# A minibinder against a probable bacterial acetyltransferase

Target, the probable acetyltransferase: MKANRPMPNIPPFLVPNRIESPRLVLRTFRPDDWPSLHEHYSDAESTRFTFRRALSEGDSWYAMANMVGHWHLRGYGPYAVEEKATGNVLGTVGLWYPKDWPEPEIKWALTRRYWGKGYASEAARAVQAMAKEHLPDVSLISFIHAENAASIALALAVGATFEKEMPFRGATWHIYRHPR

Starting binder: MPVELNIKNLFKVIFRGEDDEIDEEDAKEFLEEMKKNPIYYRIYQALRRFAKENGMTKKEFEAFVY

Structure prediction before any mutation:
């Protein structure tokens, strides 16, 4: 048996692991990002249309681990959104396609205290541009609970168009299609 | 093709009275057109309710999405 057999290579991601906008760095997760993400996940109002409860620290850690796993399973995923000026992690914006999603989507989840500064739309537009370059054959949606007005407003603001509604998890959800 | 959802026009109607971009008669005409597509009207109602529940001015809501 060869003692120096190299470890198998991890398949490369299909998209850059880092992209930038004027104020933001969108990057893959680091182990110490989870407390910043927990600030979002522990806010019951912010999770009203996703987890529908405030998450514990343990569940927040698992939520981040699921996003890291998504990168490895799909070759793309959500980015940690870092503000250049402070180094603060503001939340997540990126590509999301779990098994029960109808199509791959651009998702966004910024911590509430960073709302009102255009950060989510800036990040979403950076993801749109990245996906146009690196995934030109992939059409992207945003899959949004019909009562999630904040997310609907953001989808419309970044140029997505309402396509249809469908039932999902006991509620009505909307599909908004991003420009290609 | 019918008028698409347009966030800038929705803001004009939601926040009418904060500036002079749209008067009440034009807002009523816009809303009657929206009611012809009940899903679009429900989207408008959701956005208006969200703004009211959070006490948002037009400027604040624009900063939220832009």
């Amino acid at each position: 048996m060869k003692a120096n057999r190299p470890m198998p290579n991890i398949p490369p991601f299909l998209v850059p692991n880092r992209i930038e906008s004027p104020r933001l760095v969108l990057r893959t997760f680091r182990p110490d990002d989870w407390p910043s993400l927990h600030e979002h996940y522990s806010d019951a109002e912010s999770t009203r249309f996703t987890f529908r409860r405030a998450l514990s620290e343990g569940d927040s850690w698992y939520a981040m681990a699921n996003m890291v796993g998504h990168w490895h399973l799909r070759g793309y995923g959500p980015y940690a959104v870092e503000e250049k000026a402070t180094g603060n992690v503001l939340g997540t914006v990126g590509l999301w396609y779990p098994k029960d999603w109808p199509e791959p989507e651009i998702k966004w989840a910024l911590t509430r205290r960073y709302w009102g500064k255009g950060y989510a739309s800036e990040a979403a537009r950076a993801v749109q541009a990245m996906a146009k370059e690196h995934l030109p054959d992939v059409s992207l949606i945003s899959f949004i609970h019909a009562e999630n007005a904040a997310s609907i407003a953001l989808a419309l603001a970044v140029g997505a168009t309402f396509e249809k509604e469908m039932p999902f998890r006991g509620a009505t959800w909307h599909i908004y299609r991003h420009p290609r | 093709m019918p008028v698409e959802l347009n966030i800038k026009n929705l803001f004009k109607v939601i926040f009418r009275g904060e500036d002079d971009e749209i008067d009440e008669e034009d807002a009523k005409e816009f809303l009657e057109e929206m009611k012809k597509n009940p899903i679009y009207y429900r989207i408008y109602q959701a956005l208006r309710r969200f703004a009211k529940e959070n006490g948002m001015t037009k400027k604040e809501f624009e900063a939220f999405v832009y």

All structures and binding outcomes here are computed, not measured, and may be mistaken.

## Helix 3 and the ends of the binder

Does editing the binder's Ala46 to Trp and Phe50 to Tyr make it bind more tightly or more loosely?

Result: Far more loosely, by prediction, so the starting design remains the incumbent, the best so far. In its helix 3, Ala46 grazes target Ala149, while Phe50 rests on target Ala149 and Ala150. The mutant has no reliable placement on the target. Crowding by tryptophan or a poorly accommodated hydroxyl could be responsible.

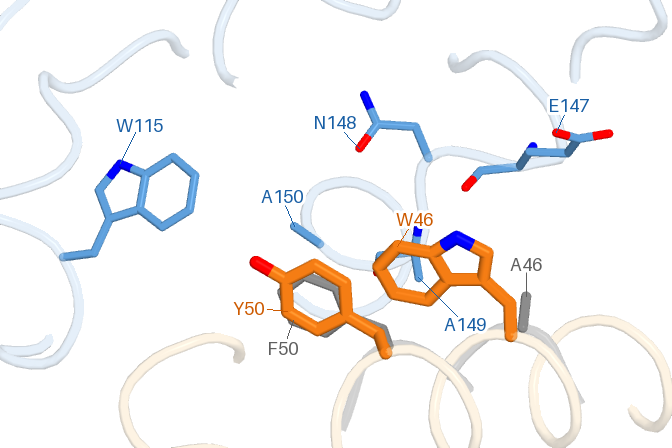
Ala46 to Trp and Phe50 to Tyr are overlaid on the earlier pose, with old side chains gray, new ones orange and target residues, including Ala149 and Ala150, blue. Here and below, any dashes link polar atoms that lie close in one sampled model; the text goes by what most predictions agree on, which may be fewer bonds.

Does Tyr40 to Phe, together with Ile43 to Gln, improve binding?

Result: No, predicted binding is much worse. Both original residues lie against target Phe162, and Ile43 also meets target His174. The mutant finds no convincing pose. A polar amide may suit this aromatic patch poorly, though the loss of the tyrosine hydroxyl could also matter.

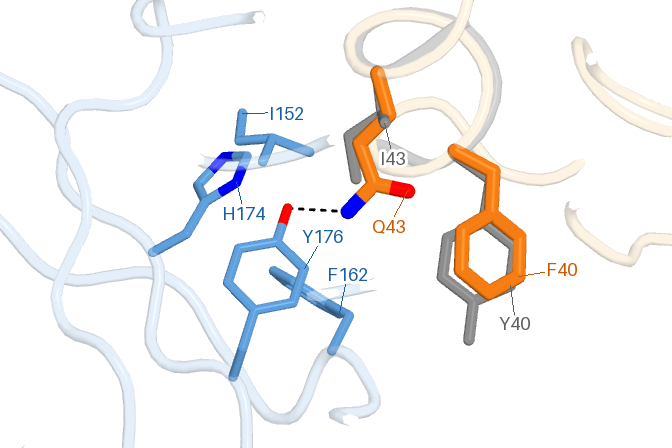
Tyr40 to Phe and Ile43 to Gln appear with target Ile152, Phe162, His174 and Tyr176.

What does Ala63 to Leu do to affinity?

Result: It leaves predicted affinity about unchanged, and the incumbent stays. Ala63, in helix 4, touches target Gly116 and shares a backbone hydrogen bond with target Gly118. Leucine only brushes that loop, so its extra carbons apparently find little to grip.

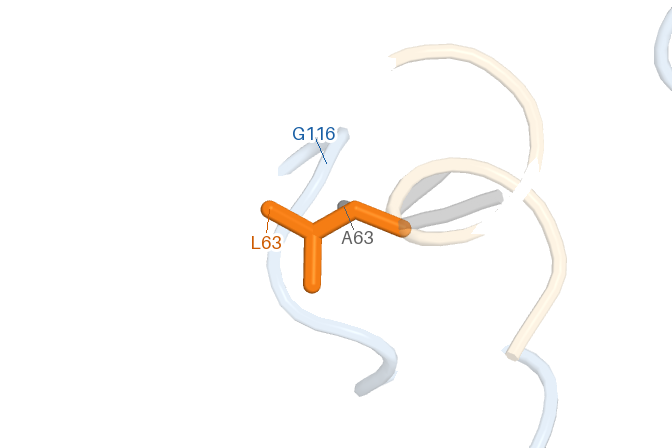
Ala63 to Leu is shown beside target Gly116.

How does Leu5 to His alter recognition of the target?

Result: Modelled recognition worsens sharply. Leu5 sits in a loop near the binder's amino terminus and leans on target Leu156. With histidine, the binder's placement becomes uncertain. Two leucines can shield each other from water, a job the more polar ring probably does badly.

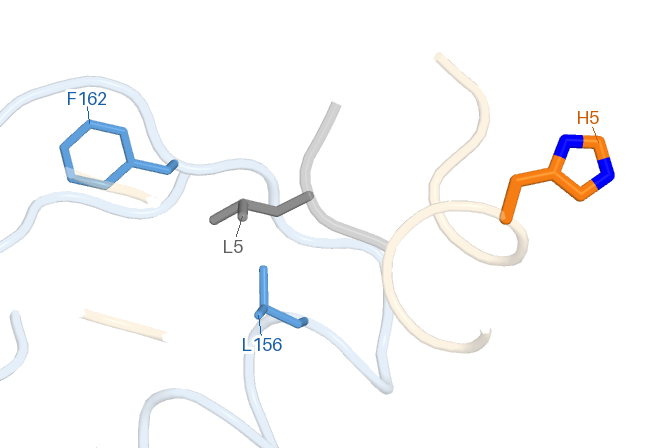
Leu5 to His is overlaid on the earlier pose, near target Leu156 and Phe162.

## The contact face of helix 3

Does Arg42 to Glu reduce binding?

Result: Yes, it is predicted to. Arg42 forms a salt bridge with Glu165 on a target strand, and the mutant has no dependable pose. Reversing the charge presumably turns attraction into repulsion.

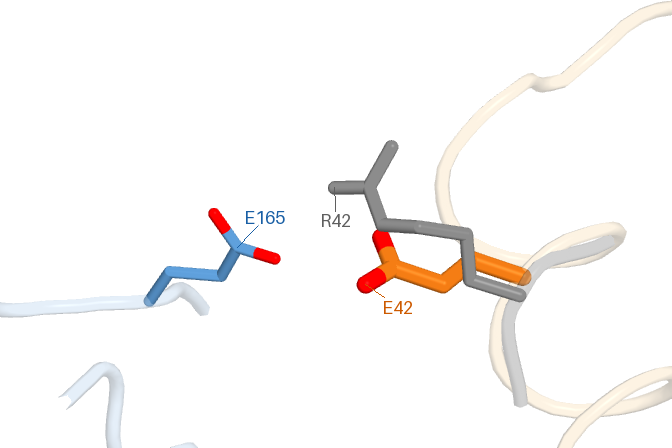
Arg42 to Glu is shown with target Glu165.

What is the expected effect of Leu47 to Tyr?

Result: It is expected to diminish binding greatly. Leu47 fits against target Ala149 and Ala153, a helical turn apart, whereas the mutant cannot be placed with confidence. Small alanines let helices approach closely, likely leaving too little room for a long, rigid ring.

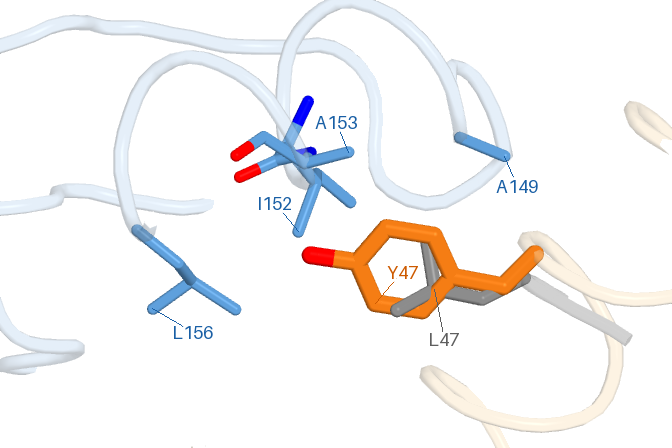
Leu47 to Tyr appears with target Ala149, Ile152, Ala153 and Leu156.

Does the Phe50 to Val mutant bind more tightly or more loosely than the incumbent?

Result: Much more loosely, according to the prediction. Phenylalanine covers target Ala149 and Ala150, and with valine no clear binding arrangement emerges. Both are hydrophobic, so the missing quality may be reach or a broad, flat face.

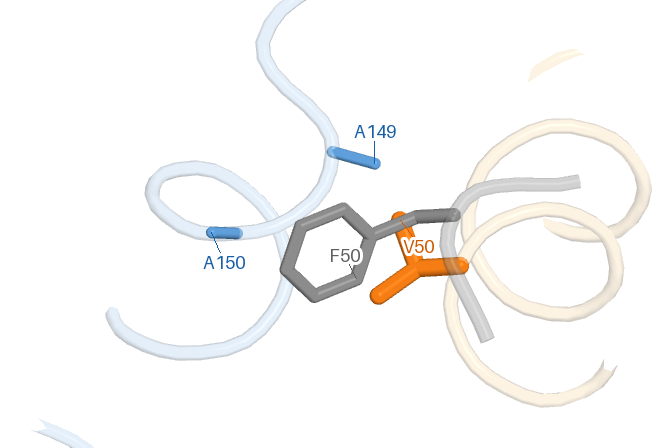
Phe50 to Val is shown with target Ala149 and Ala150.

Does Ala46 to Thr improve binding?

Result: Yes, predicted binding improves greatly, and this mutant becomes the incumbent. Where alanine hardly reaches target Ala149, threonine settles against both it and target Glu147. The binder's Leu47 also gains contact with target Ile152. A small branch bearing a methyl and a hydroxyl seems to fill a gap where nonpolar surface meets a polar loop.

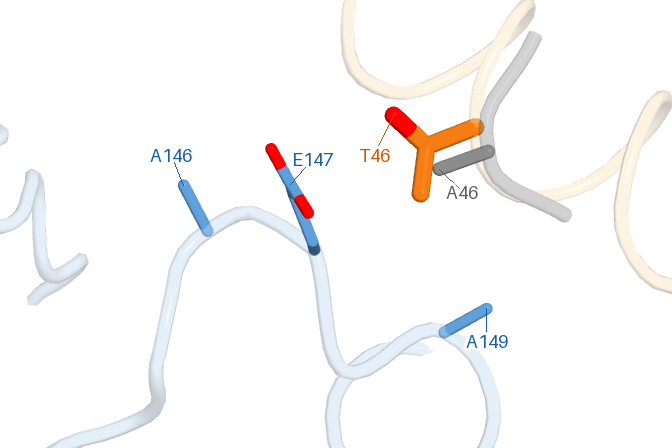
Ala46 to Thr appears with target Ala146, Glu147 and Ala149.

With Thr46 in place, what does Phe50 to Trp do to affinity?

Result: It raises predicted affinity, and the edit is kept. In the incumbent, Phe50 rests only on target Ala149, while tryptophan spans target Ala150 as well. The wider ring plausibly buries their methyl groups more fully. The mutant comes out ahead even though binder Tyr66 loses touch with target Ala157.

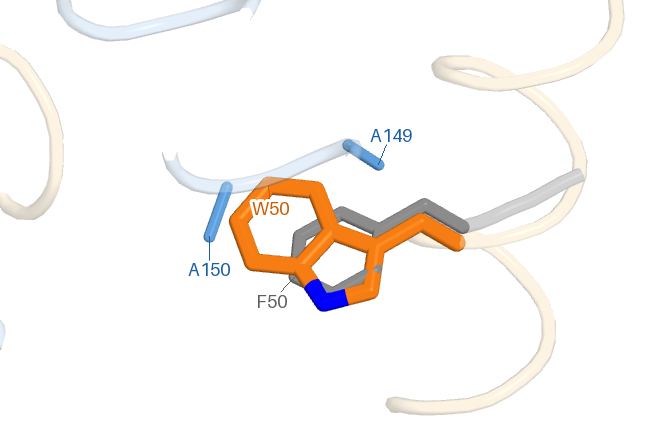
Phe50 to Trp is shown with target Ala149 and Ala150.

How does Thr46 to Lys alter recognition?

Result: Predicted recognition becomes far worse. Lysine keeps threonine's contact with target Glu147 and adds a salt bridge to it, but gives up target Ala149. In helix 4, Phe61 leaves target Ala153, and the Val65 backbone loses its hydrogen bond to target Ser121. The long side chain may shift the binder, at a cost that the new charge pair cannot repay.

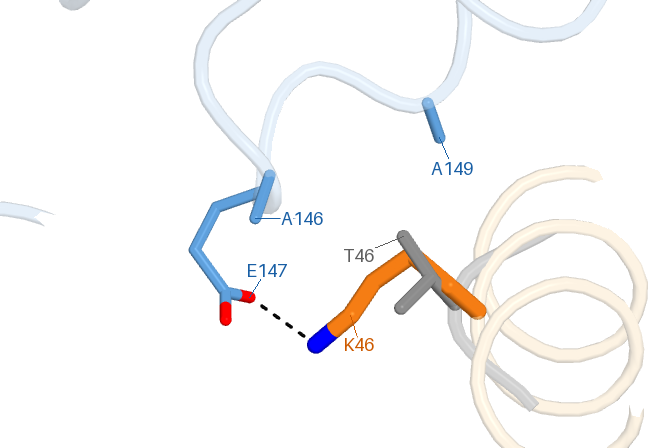
Thr46 to Lys appears with target Ala146, Glu147 and Ala149.

Does Ile43 to Tyr, combined with Leu47 to Trp, reduce binding?

Result: Yes, computed binding falls steeply. In the incumbent, Ile43 meets target Phe162 and His174, and Leu47 nestles against target Ala149, Ile152 and Ala153. The mutant lacks a trustworthy pose. Two large rings probably overfill this region, although their effects cannot be separated here.

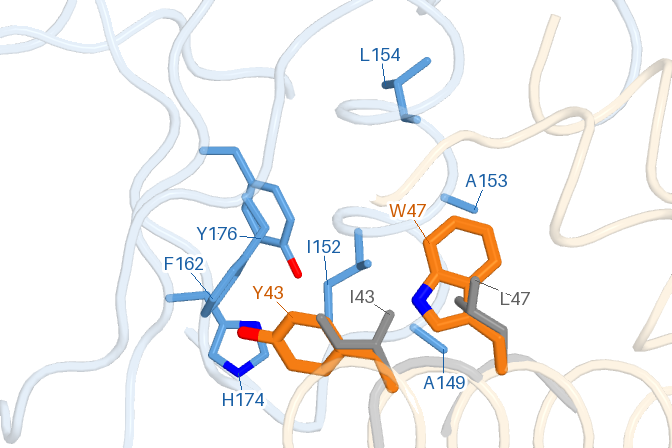
Ile43 to Tyr and Leu47 to Trp are overlaid on the earlier pose, near target Ala149, Ile152, Ala153, Phe162 and His174.

## Helices 1 and 3

What effect should we expect from Leu10 to Met together with Ile39 to His?

Result: The pair is expected to diminish binding. Leu10, in helix 1, skims target Leu156, while methionine makes no lasting contact. His39 touches target Phe162 and Glu165 just as isoleucine does. Such small contact changes do not explain the decline or show which edit causes it.

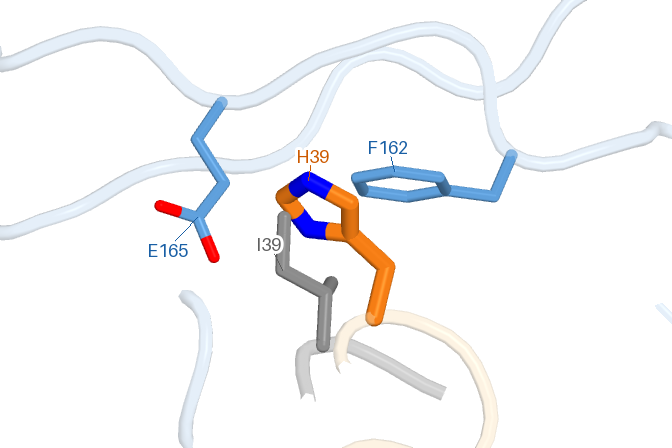
Ile39 to His is shown with target Phe162 and Glu165.

Does Trp50 to Tyr make binding tighter or looser?

Result: Looser, in the prediction. Tyrosine stays on target Ala149 but loses target Ala150, and binder Tyr66 regaining target Ala157 does not make up the difference. This supports the idea that ring area matters at position 50.

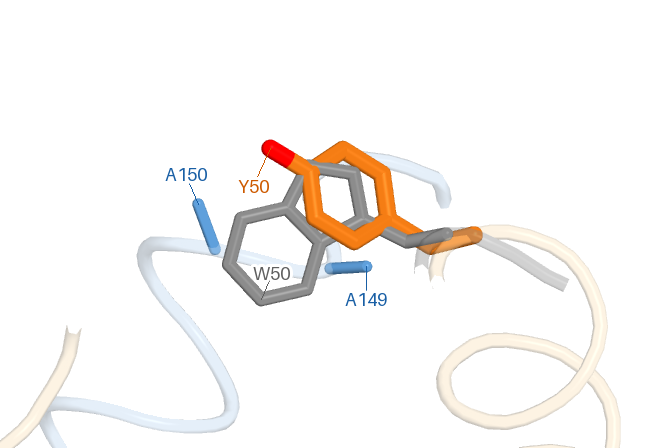
Trp50 to Tyr appears with target Ala149 and Ala150.

Does Phe11 to Ile improve binding?

Result: Yes, predicted binding improves, and Ile11 joins Thr46 and Trp50 in the incumbent. Neither side chain at this helix 1 position keeps contact with the target, so the contacts offer no explanation. An effect on the binder's own packing is one possibility.

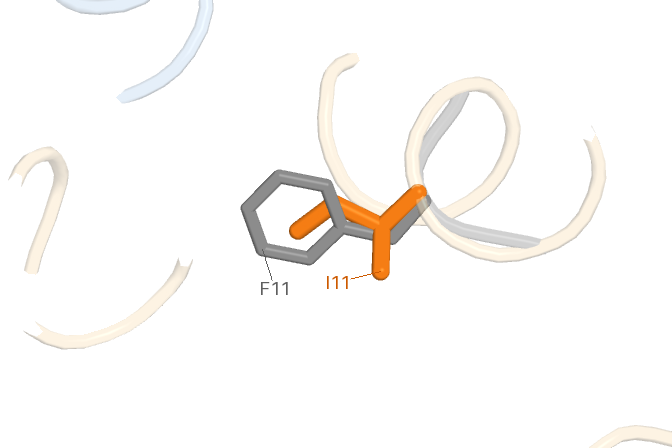
Phe11 to Ile is shown with no target residue near enough to draw.

## Helix 3 and the helices on either side

What do Met34 to Leu and Thr46 to Glu together do to affinity?

Result: They leave modelled affinity roughly unchanged, and neither is kept. Position 34, in helix 2, has no consistent target contact either way. Glu46 touches target Glu147 but loses target Ala149, while binder Ala63 recovers a backbone hydrogen bond to target Gly118 that the incumbent lacks. Neighboring acids might be expected to repel, but the recovered bond or the helix 2 edit could mask such a cost.

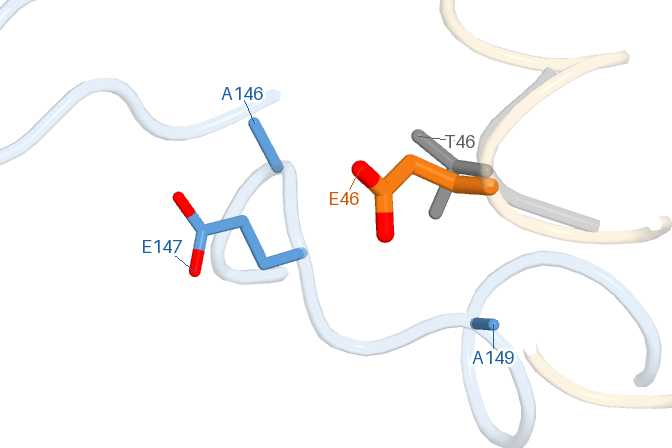
Thr46 to Glu appears with target Ala146, Glu147 and Ala149.

How does Leu47 to Trp alone alter recognition?

Result: Computed recognition worsens severely. Leucine's fit against target Ala149, Ile152 and Ala153 gives way to an uncertain placement. Tryptophan is thus enough to cause a large predicted loss without any edit at binder position 43, probably through the same crowding as tyrosine.

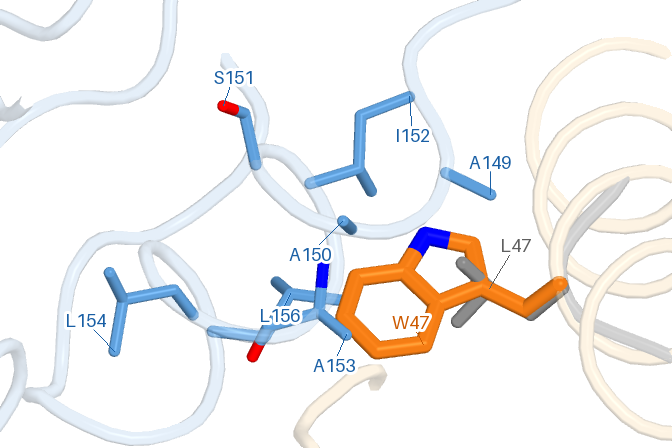
Leu47 to Trp is overlaid on the earlier pose, near target Ala149, Ile152, Ala153 and Leu156.

Does Ile43 to Asn, paired with Val65 to Ile, reduce binding?

Result: Yes, by a large predicted margin. Ile43 lies against target Phe162 and His174, while Val65 contacts target Ala153 and Ala157 and bonds through its backbone to target Ser121. No reliable pose emerges for the mutant. Asparagine may be too polar for the aromatic patch, or isoleucine too large beside the alanines.

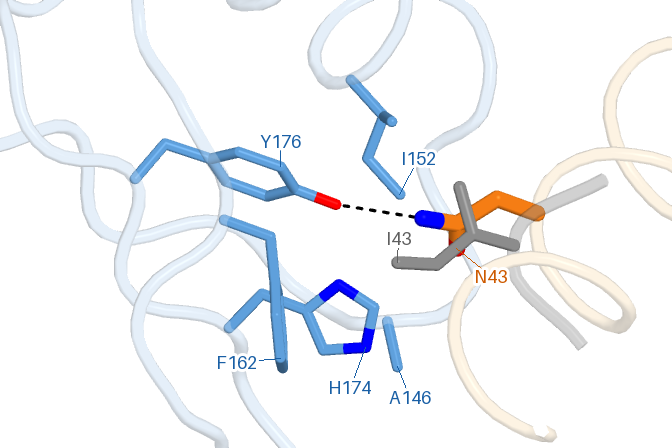
Ile43 to Asn is shown with target Ile152, Phe162, His174 and Tyr176.

What is the expected effect of Phe30 to Tyr together with Leu47 to Val?

Result: They are expected to enhance binding, and both enter the incumbent. Position 30, in helix 2, makes no sustained target contact before or after. Val47 retains target Ala149 and Ile152 but releases target Ala153, and binder Ala63 regains its backbone bond to target Gly118. A shorter side chain may let the binder seat more comfortably, but neither edit can be credited alone.

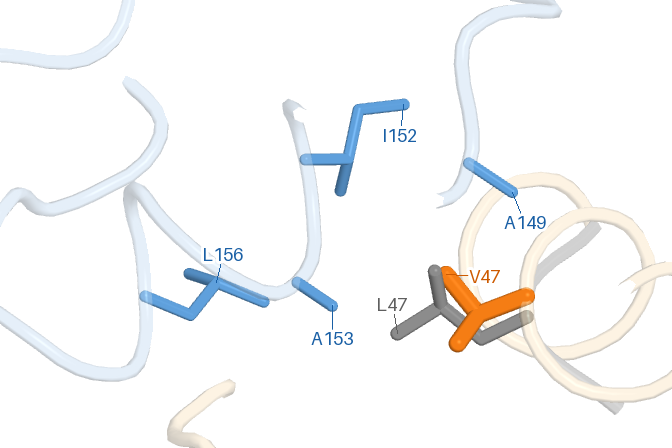
Leu47 to Val appears with target Ala149, Ile152, Ala153 and Leu156.

## The interface as a whole

That mutant is the best design overall, with predicted binding far better than the start's. It carries Phe11 to Ile, Phe30 to Tyr, Ala46 to Thr, Leu47 to Val and Phe50 to Trp.

Final binder: MPVELNIKNLIKVIFRGEDDEIDEEDAKEYLEEMKKNPIYYRIYQTVRRWAKENGMTKKEFEAFVY

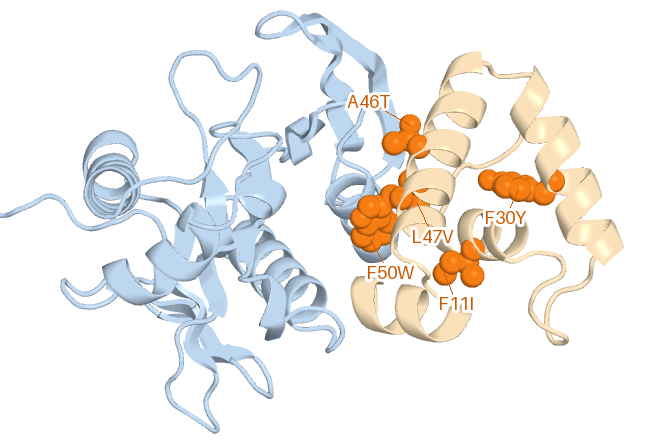
The final complex shows the target in pale blue and the binder in pale orange, with side chains that differ from the start as orange spheres.

What, then, does this target want? The predictions favor a binder helix 3 sized to fit the target's alanine-rich helix: compact threonine at 46, aliphatic valine or leucine at 47, and broad tryptophan at 50. Toward the target's strands, they favor retaining Ile39, Tyr40 and Ile43 around target Phe162, though these are edited only within double mutants, and a positive Arg42 opposite target Glu165.

Around that center, the preferred model keeps hydrophobic Leu5 and Ile7 on target Leu156. Helix 4 adds nonpolar contacts through Phe61, Phe64 and Val65, plus backbone hydrogen bonds to target Gly118 and Ser121. Away from the contacts, isoleucine is preferred to phenylalanine at binder position 11.

In the binder, the predictions argue against large rings at 47, smaller side chains at 50, lysine at 46, an acid at 42, histidine at 5 and, less certainly, polar or bulky replacements at 43.